# Interface review of a minibinder for a YD repeat protein

The target was YD repeat (Two copies), from Actinomycetes.

Target sequence: MIDIAGMEGLDPVATFCGNCDCGCPQLFVDPAAPDERRVVLTDDFGQRVQMSVDQFSSLVADAKSGKLDGVLTP

Starting binder sequence: SPLSESEIKRRARELKTLLTQVMLAVERDERNGGSELSVSDYKRLLEKVTEAMERHKILALGLSNKKRARRITEQFKSAKRRIRRLIKKKEAQ

Structure prediction before any mutation:
């Protein structure tokens, strides 16, 4: 937990390092955010993707079922 | 012994995590009408981001992907500009 201005900062739930030399994409869950912004995925370009837990659960389900395996091959 | 590139990457990642945490806190304050963080809080956030940026610049000397490292430094600079604007806005109220 990193202290920021007397507030507890959110720890990332996961960090996705590939060949990145710095700043790997990270996954955060922000319980104080509106439902549609609750899951946060960062990038290396100063942007973030925010989605609901339900939307993220679809990603997880597709990954577990093998639907996304085609993305892993050239 | 000198830091490995792997350890440099890990430390740089921690600094980027700090930047993300700061920006999420700032965005939450903005959504809540600016009621959660004081001018003093924003000034402390600006100090933390500034320190993190300077440490990242030093670590970046040991990173092979120089273009990506510079891109991350620009994100720190952008965050500092945003926080400075928010400080001015709060001080004018």
């Amino acid at each position: 937990m990193i202290d920021i201005a007397g507030m507890e900062g959110l720890d990332p739930v996961a960090t996705f390092c590939g060949n990145c030399d710095c700043g790997c994409p990270q996954l955060f869950v922000d319980p104080a955010a509106p439902d549609e912004r609750r899951v946060v995925l960062t990038d290396d370009f100063g942007q973030r993707v925010q989605m609901s837990v339900d939307q993220f659960s679809s990603l997880v389900a597709d990954a577990k079922s093998g639907k996304l395996d085609g993305v892993l091959t050239p | 012994s000198p830091l490995s590139e792997s350890e440099i990457k890990r430390r740089a990642r921690e600094l980027k995590t700090l930047l993300t945490q700061v920006m999420l806190a700032v965005e939450r304050d903005e959504r809540n009408g600016g009621s959660e963080l004081s001018v003093s809080d924003y000034k402390r956030l600006l100090e933390k981001v500034t320190e993190a940026m300077e440490r990242h610049k030093i670590l970046a000397l040991g990173l092979s992907n120089k273009k990506r490292a510079r891109r991350i430094t620009e994100q720190f600079k952008s965050a500092k500009r945003r926080i400075r604007r928010l400080i001015k806005k709060k001080e004018a109220q």

All structures and binding changes described here were computed predictions, not measurements.

## Helix 1 and the target's loops

The binder mutant p.Lys16Thr + p.Ile72Glu was strongly disfavored by the calculation relative to the starting design. Lys16 in helix 1 had hydrogen-bonded to the backbone of target Asp43, while Ile72 in helix 3 had grazed target Asp44. The mutant could not be placed reliably. Removing a positive charge and adding a negative one beside this acidic loop may both have hurt.

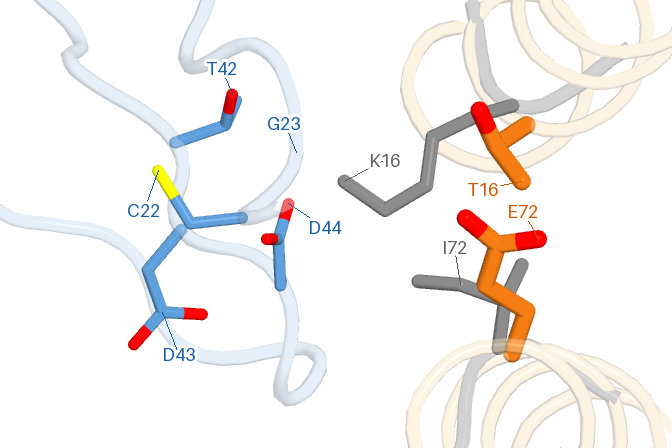
The swaps p.Lys16Thr + p.Ile72Glu near target Asp43 and Asp44, with old side chains in gray, new ones in orange and target residues in blue. Only one of the repeated predictions is pictured each time, with dashes for its possible hydrogen bonds; the text counts only contacts that most of the models share.

With p.Ala12Ile + p.Leu18Ile, predicted affinity was essentially unchanged. Binder position 12 had no stable contact either way, and Ile18 gave up leucine's contact with target Ile2, suggesting that it was dispensable. Elsewhere, binder Lys16 traded its backbone bond for a salt bridge to target Asp44, and binder Arg28 paired with target Asp30.

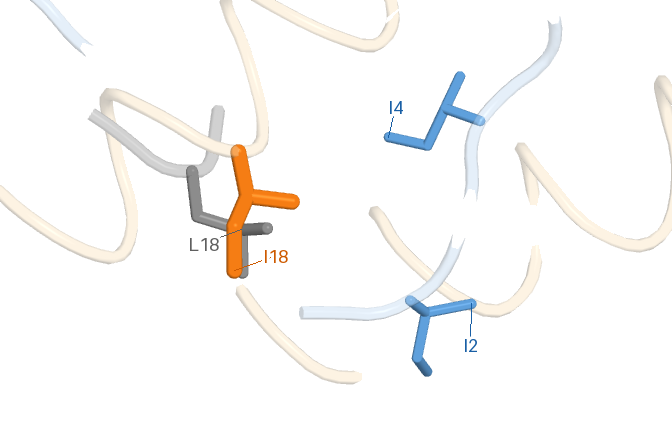
The swap p.Leu18Ile with target Ile2 and Ile4.

The calculation was also indifferent to p.Leu18Met + p.Asp41Ser. Met18 only brushed target Ile4, which binder Val22 now rested against, and position 41 in helix 2 had no lasting partner before or after. One small hydrophobic contact may simply have replaced another.

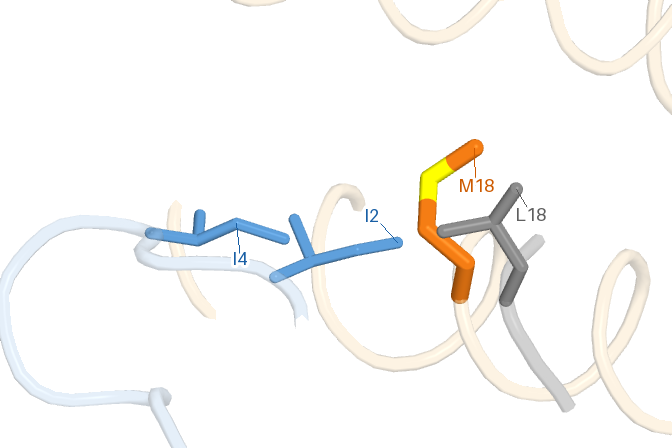
The swap p.Leu18Met with target Ile2 and Ile4.

Predicted affinity decreased sharply with p.Leu18Trp + p.Glu27Gln, and no dependable binding geometry emerged. Tryptophan may have been too bulky where leucine had met target Ile2, and neutral glutamine could not keep binder Glu27's salt bridge to target Arg48. Either swap could have been responsible.

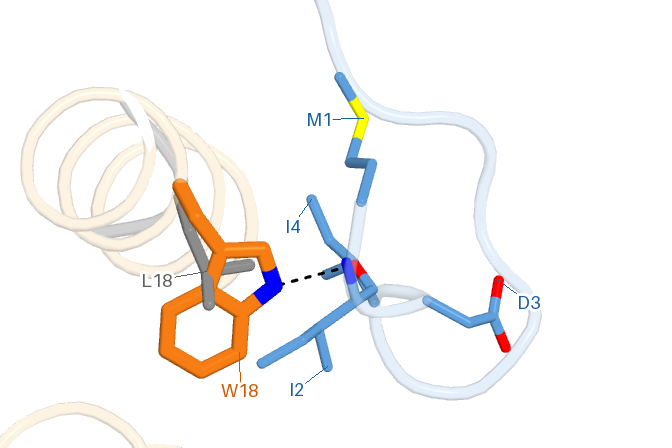
The swap p.Leu18Trp beside target Met1 through Ile4.

The mutant p.Lys9Leu + p.Gln21Asp was predicted to impair binding severely. In helix 1, Lys9 had formed a salt bridge with target Asp21, and Gln21 had hydrogen-bonded to the backbone of target Leu10. The new contacts were uncertain, but leucine lacks the charge for the former, and aspartate has neither glutamine's reach nor its donor group.

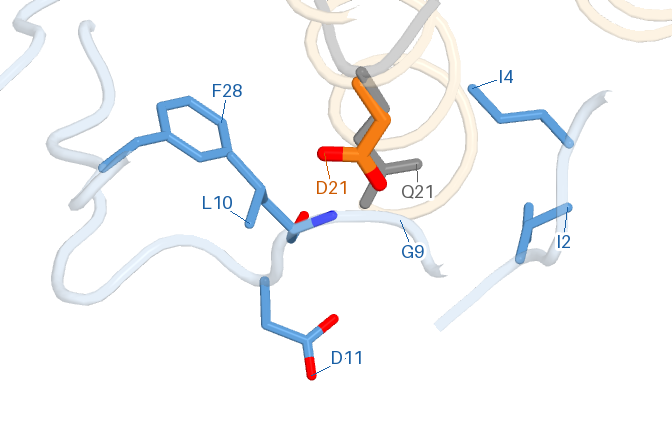
The binder swap p.Gln21Asp near target Leu10, Asp11 and Phe28.

## Charged and polar contacts along the binder

The calculation heavily disfavored p.Glu27Asp + p.Arg68Glu. Binder Glu27 had paired with target Arg48, while Arg68 in helix 3 had lain against target Cys22 and formed a salt bridge with target Asp44. No trustworthy complex resulted. The charge reversal probably repelled Asp44, and the shorter acid may have fallen short of Arg48.

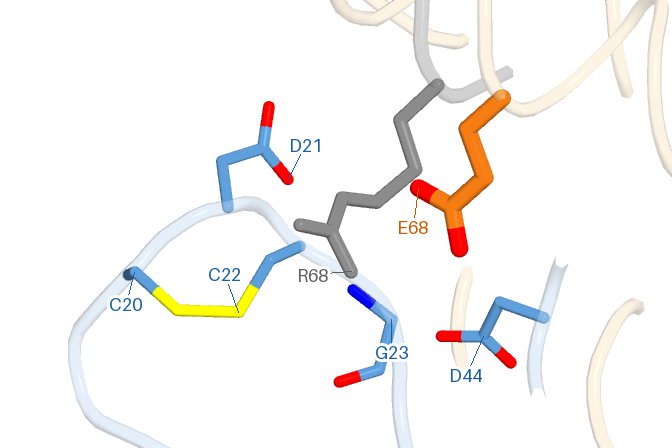
The swap p.Arg68Glu near target Asp21, Cys22 and Asp44.

For p.Glu27Met + p.Arg71His, predicted affinity decreased steeply, leaving the binder's placement unclear. Arg71 in helix 3 had hydrogen-bonded to the backbone of target Asp44 and leaned on target Phe45. Histidine may have been too short to do both, while methionine removed the charge facing target Arg48.

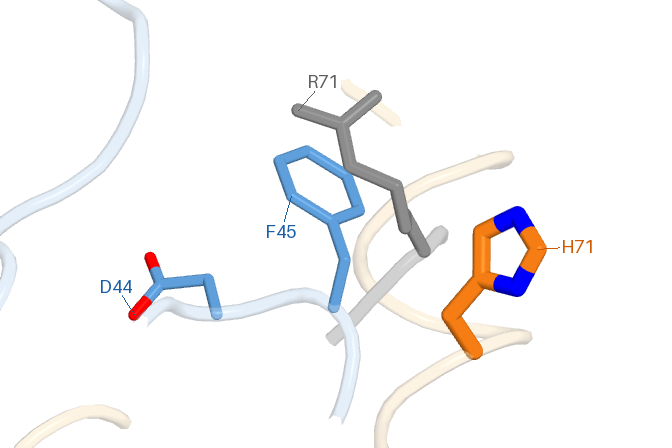
The swap p.Arg71His with target Asp44 and Phe45.

The pair p.Lys9Arg + p.Gln21Asp was strongly disfavored, with no reliable modelled arrangement. Arginine kept a positive charge available for target Asp21, so suspicion fell on the recurring swap at binder position 21 and the loss of its bond to the backbone of target Leu10. That swap was never tested alone, however.

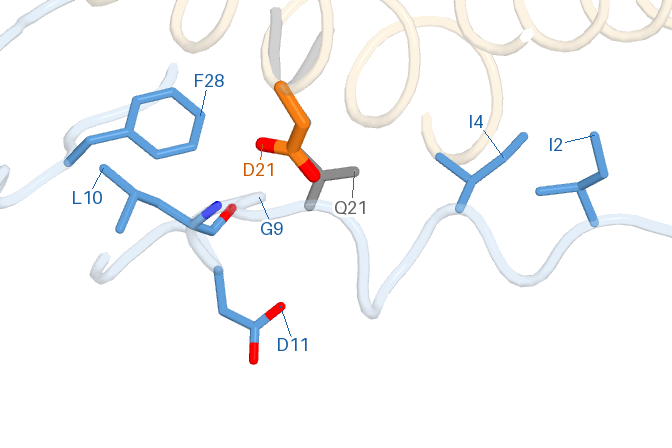
The binder swap p.Gln21Asp among target Gly9, Leu10 and Asp11.

A large decrease in predicted affinity followed p.Glu27Arg + p.Arg68Met. The new interface was unresolved, but both original salt bridges had lost their charge match: arginine would face target Arg48, and uncharged methionine would face target Asp44. Long side chains alone were apparently insufficient.

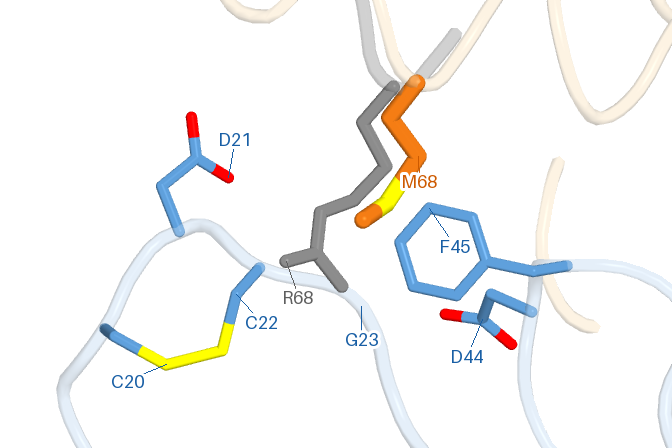
The swap p.Arg68Met near target Cys22, Asp44 and Phe45.

The mutant p.Arg28Gln + p.Asn65Thr was predicted to impair binding, though less drastically. Arg28 in helix 1 had touched target Ala32, and Asn65 in a binder loop had contacted target Asp21, hydrogen-bonding through its own backbone. Branched threonine might have distorted that loop, but the model was too uncertain to tell.

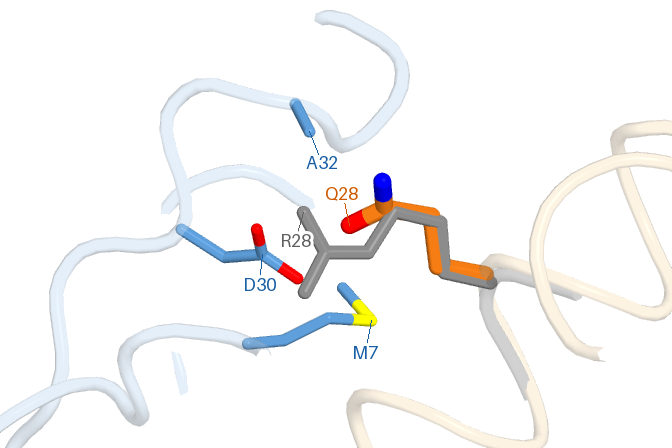
The swap p.Arg28Gln with target Met7, Asp30 and Ala32.

Combining p.Lys16Gln + p.Arg28Val greatly decreased predicted affinity and gave no well-defined complex. The original residues had contacted the backbone of target Asp43 and target Ala32, respectively. Both swaps removed positive charge, a plausible cost against this acidic target.

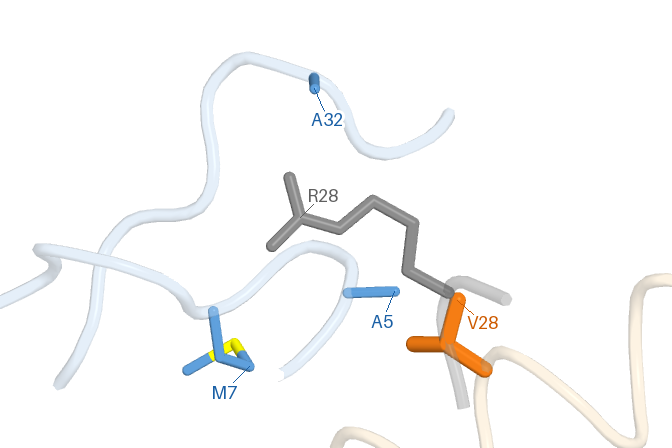
The swap p.Arg28Val with target Ala5, Met7 and Ala32.

## Helix 1 against the target's strands

The mutant p.Leu24Ala + p.Glu27Asp was strongly disfavored by the calculation, so the starting design remained the running best. Binder Leu24 had sat against target Val40, near the salt bridge from binder Glu27 to target Arg48. The new contacts could not be assigned, but shortening both side chains may have left a hydrophobic gap and stretched the charge pair.

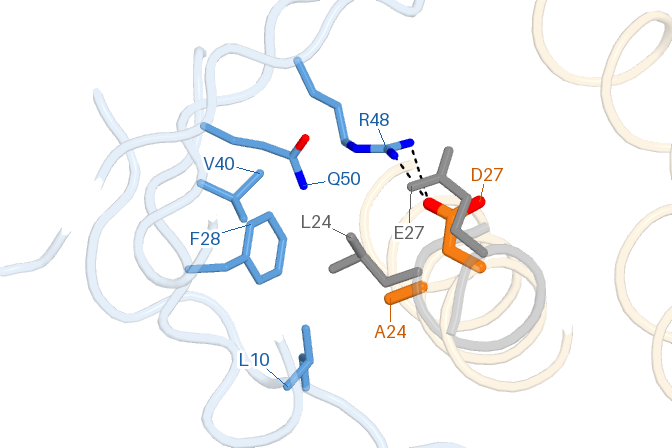
The swaps p.Leu24Ala + p.Glu27Asp near target Phe28, Val40 and Arg48.

With p.Thr20Asp + p.Arg31Gln, predicted affinity increased, and this mutant became the running best. Asp20 kept threonine's contacts with target Phe28 and Thr42. Arg31 had touched target Pro34 but sat near the like charge of target Arg37, whereas Gln31 hydrogen-bonded to that arginine. Binder Thr17, Gln21 and Leu24 also gained packing against target Gln26, Phe28 and Arg48, respectively. Relief of repulsion was a plausible contributor, although neither swap was isolated.

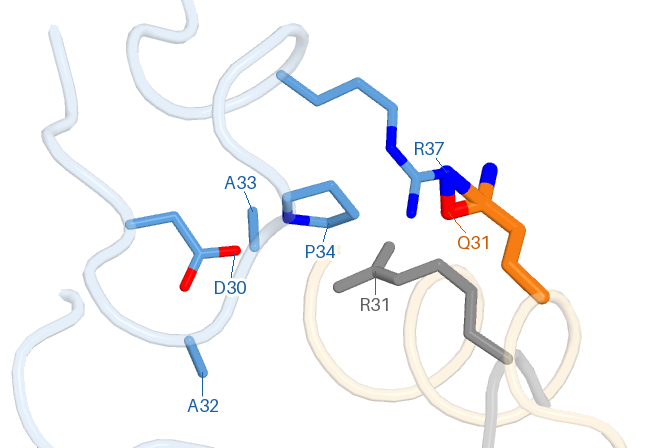
The swap p.Arg31Gln near target Pro34 and Arg37.

Adding p.Leu24Ile + p.Lys77Leu was predicted to improve binding, and both swaps joined the running best. Ile24 retained leucine's contacts with target Phe28 and Val40 but no longer touched target Arg48, which now formed a salt bridge with binder Asp20 and met binder Met23. The different branching may have freed that arginine to pair. Binder Arg28 gained contact with target Asp30, while binder Thr17 lost target Phe28, and binder Gln21 and Val22 lost target Met7. Position 77 in helix 3 had no steady partner in either form.

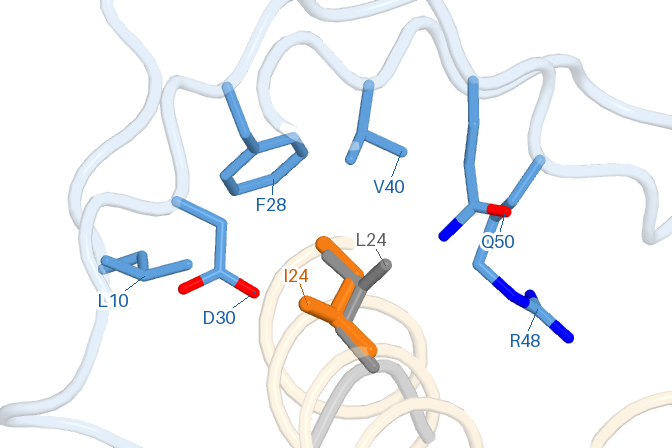
The swap p.Leu24Ile among target Phe28, Val40 and Arg48.

## Helix 3 and its neighboring helices

The calculation strongly disfavored p.Asp20Ala + p.Gln75Lys, and the running best was kept. Alanine could not reproduce binder Asp20's salt bridge to target Arg48 and offered less surface to target Phe28 and Thr42. Gln75 in helix 3 had hydrogen-bonded to the backbones of target Asp44 and Gly46 and nestled against target Phe45, a fit that lysine may not have matched. Without a credible structure, the cause remained open.

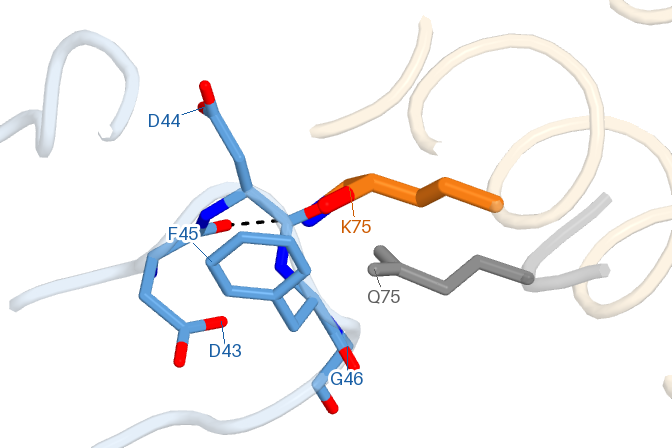
The swap p.Gln75Lys beside target Asp43 through Gly46.

The mutant p.Leu61Pro + p.Glu74Arg was favored by the calculation and became the running best. Neither position 61 in helix 2 nor position 74 in helix 3 held a stable target contact before or after, so direct contacts did not explain the gain. Elsewhere, binder Asp20 gained a hydrogen bond to target Thr42, binder Gln21 and Val22 recovered target Met7, and binder Gln75 lost its bond to target Gly46. A subtle change of shape or a more positive net charge might have contributed.

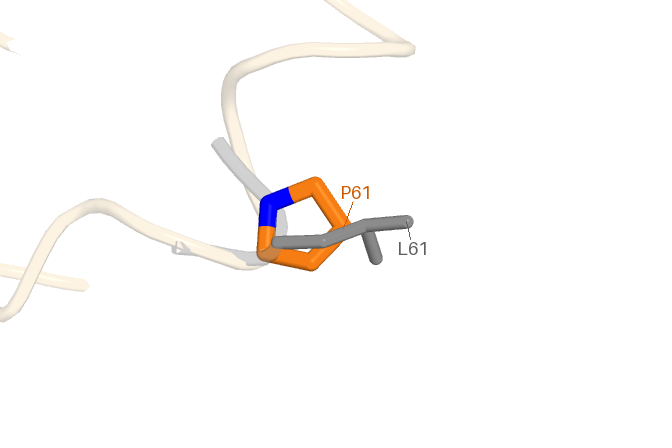
The swap p.Leu61Pro, with no target residue near enough to be drawn.

## The whole interface

The best design overall carried p.Thr20Asp + p.Leu24Ile + p.Arg31Gln + p.Leu61Pro + p.Glu74Arg + p.Lys77Leu. Its predicted affinity was far above that of the start, and its interface was modelled with confidence.

Final binder sequence: SPLSESEIKRRARELKTLLDQVMIAVERDEQNGGSELSVSDYKRLLEKVTEAMERHKILAPGLSNKKRARRITRQFLSAKRRIRRLIKKKEAQ

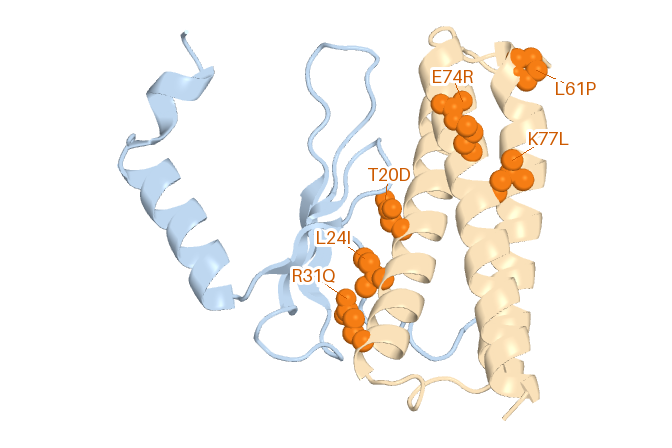
The final complex, with the target in pale blue, the binder in pale orange and side chains that differ from the start as orange spheres.

Along binder helix 1, the predictions favored a branched hydrophobic residue at 24 against target Phe28 and Val40, acids at 20 and 27 for target Arg48, and a neutral hydrogen-bonding residue at 31 beside target Arg37. They also favored keeping binder Gln21 for the backbone of target Leu10, and binder Arg28 for target Asp30. Around target Asp21, Asp43 and Asp44, they favored long basic side chains at binder positions 9, 16, 68 and 71, supported by the amides of Asn65 and Gln75.

The calculation disfavored mutants that put acids at binder positions 21, 68 or 72, removed those basic groups, replaced Glu27, shrank 20 or 24 to alanine, or put tryptophan at 18, where medium-sized hydrophobic residues were tolerated. Because every mutant carried paired swaps, these preferences for individual positions remained inferences.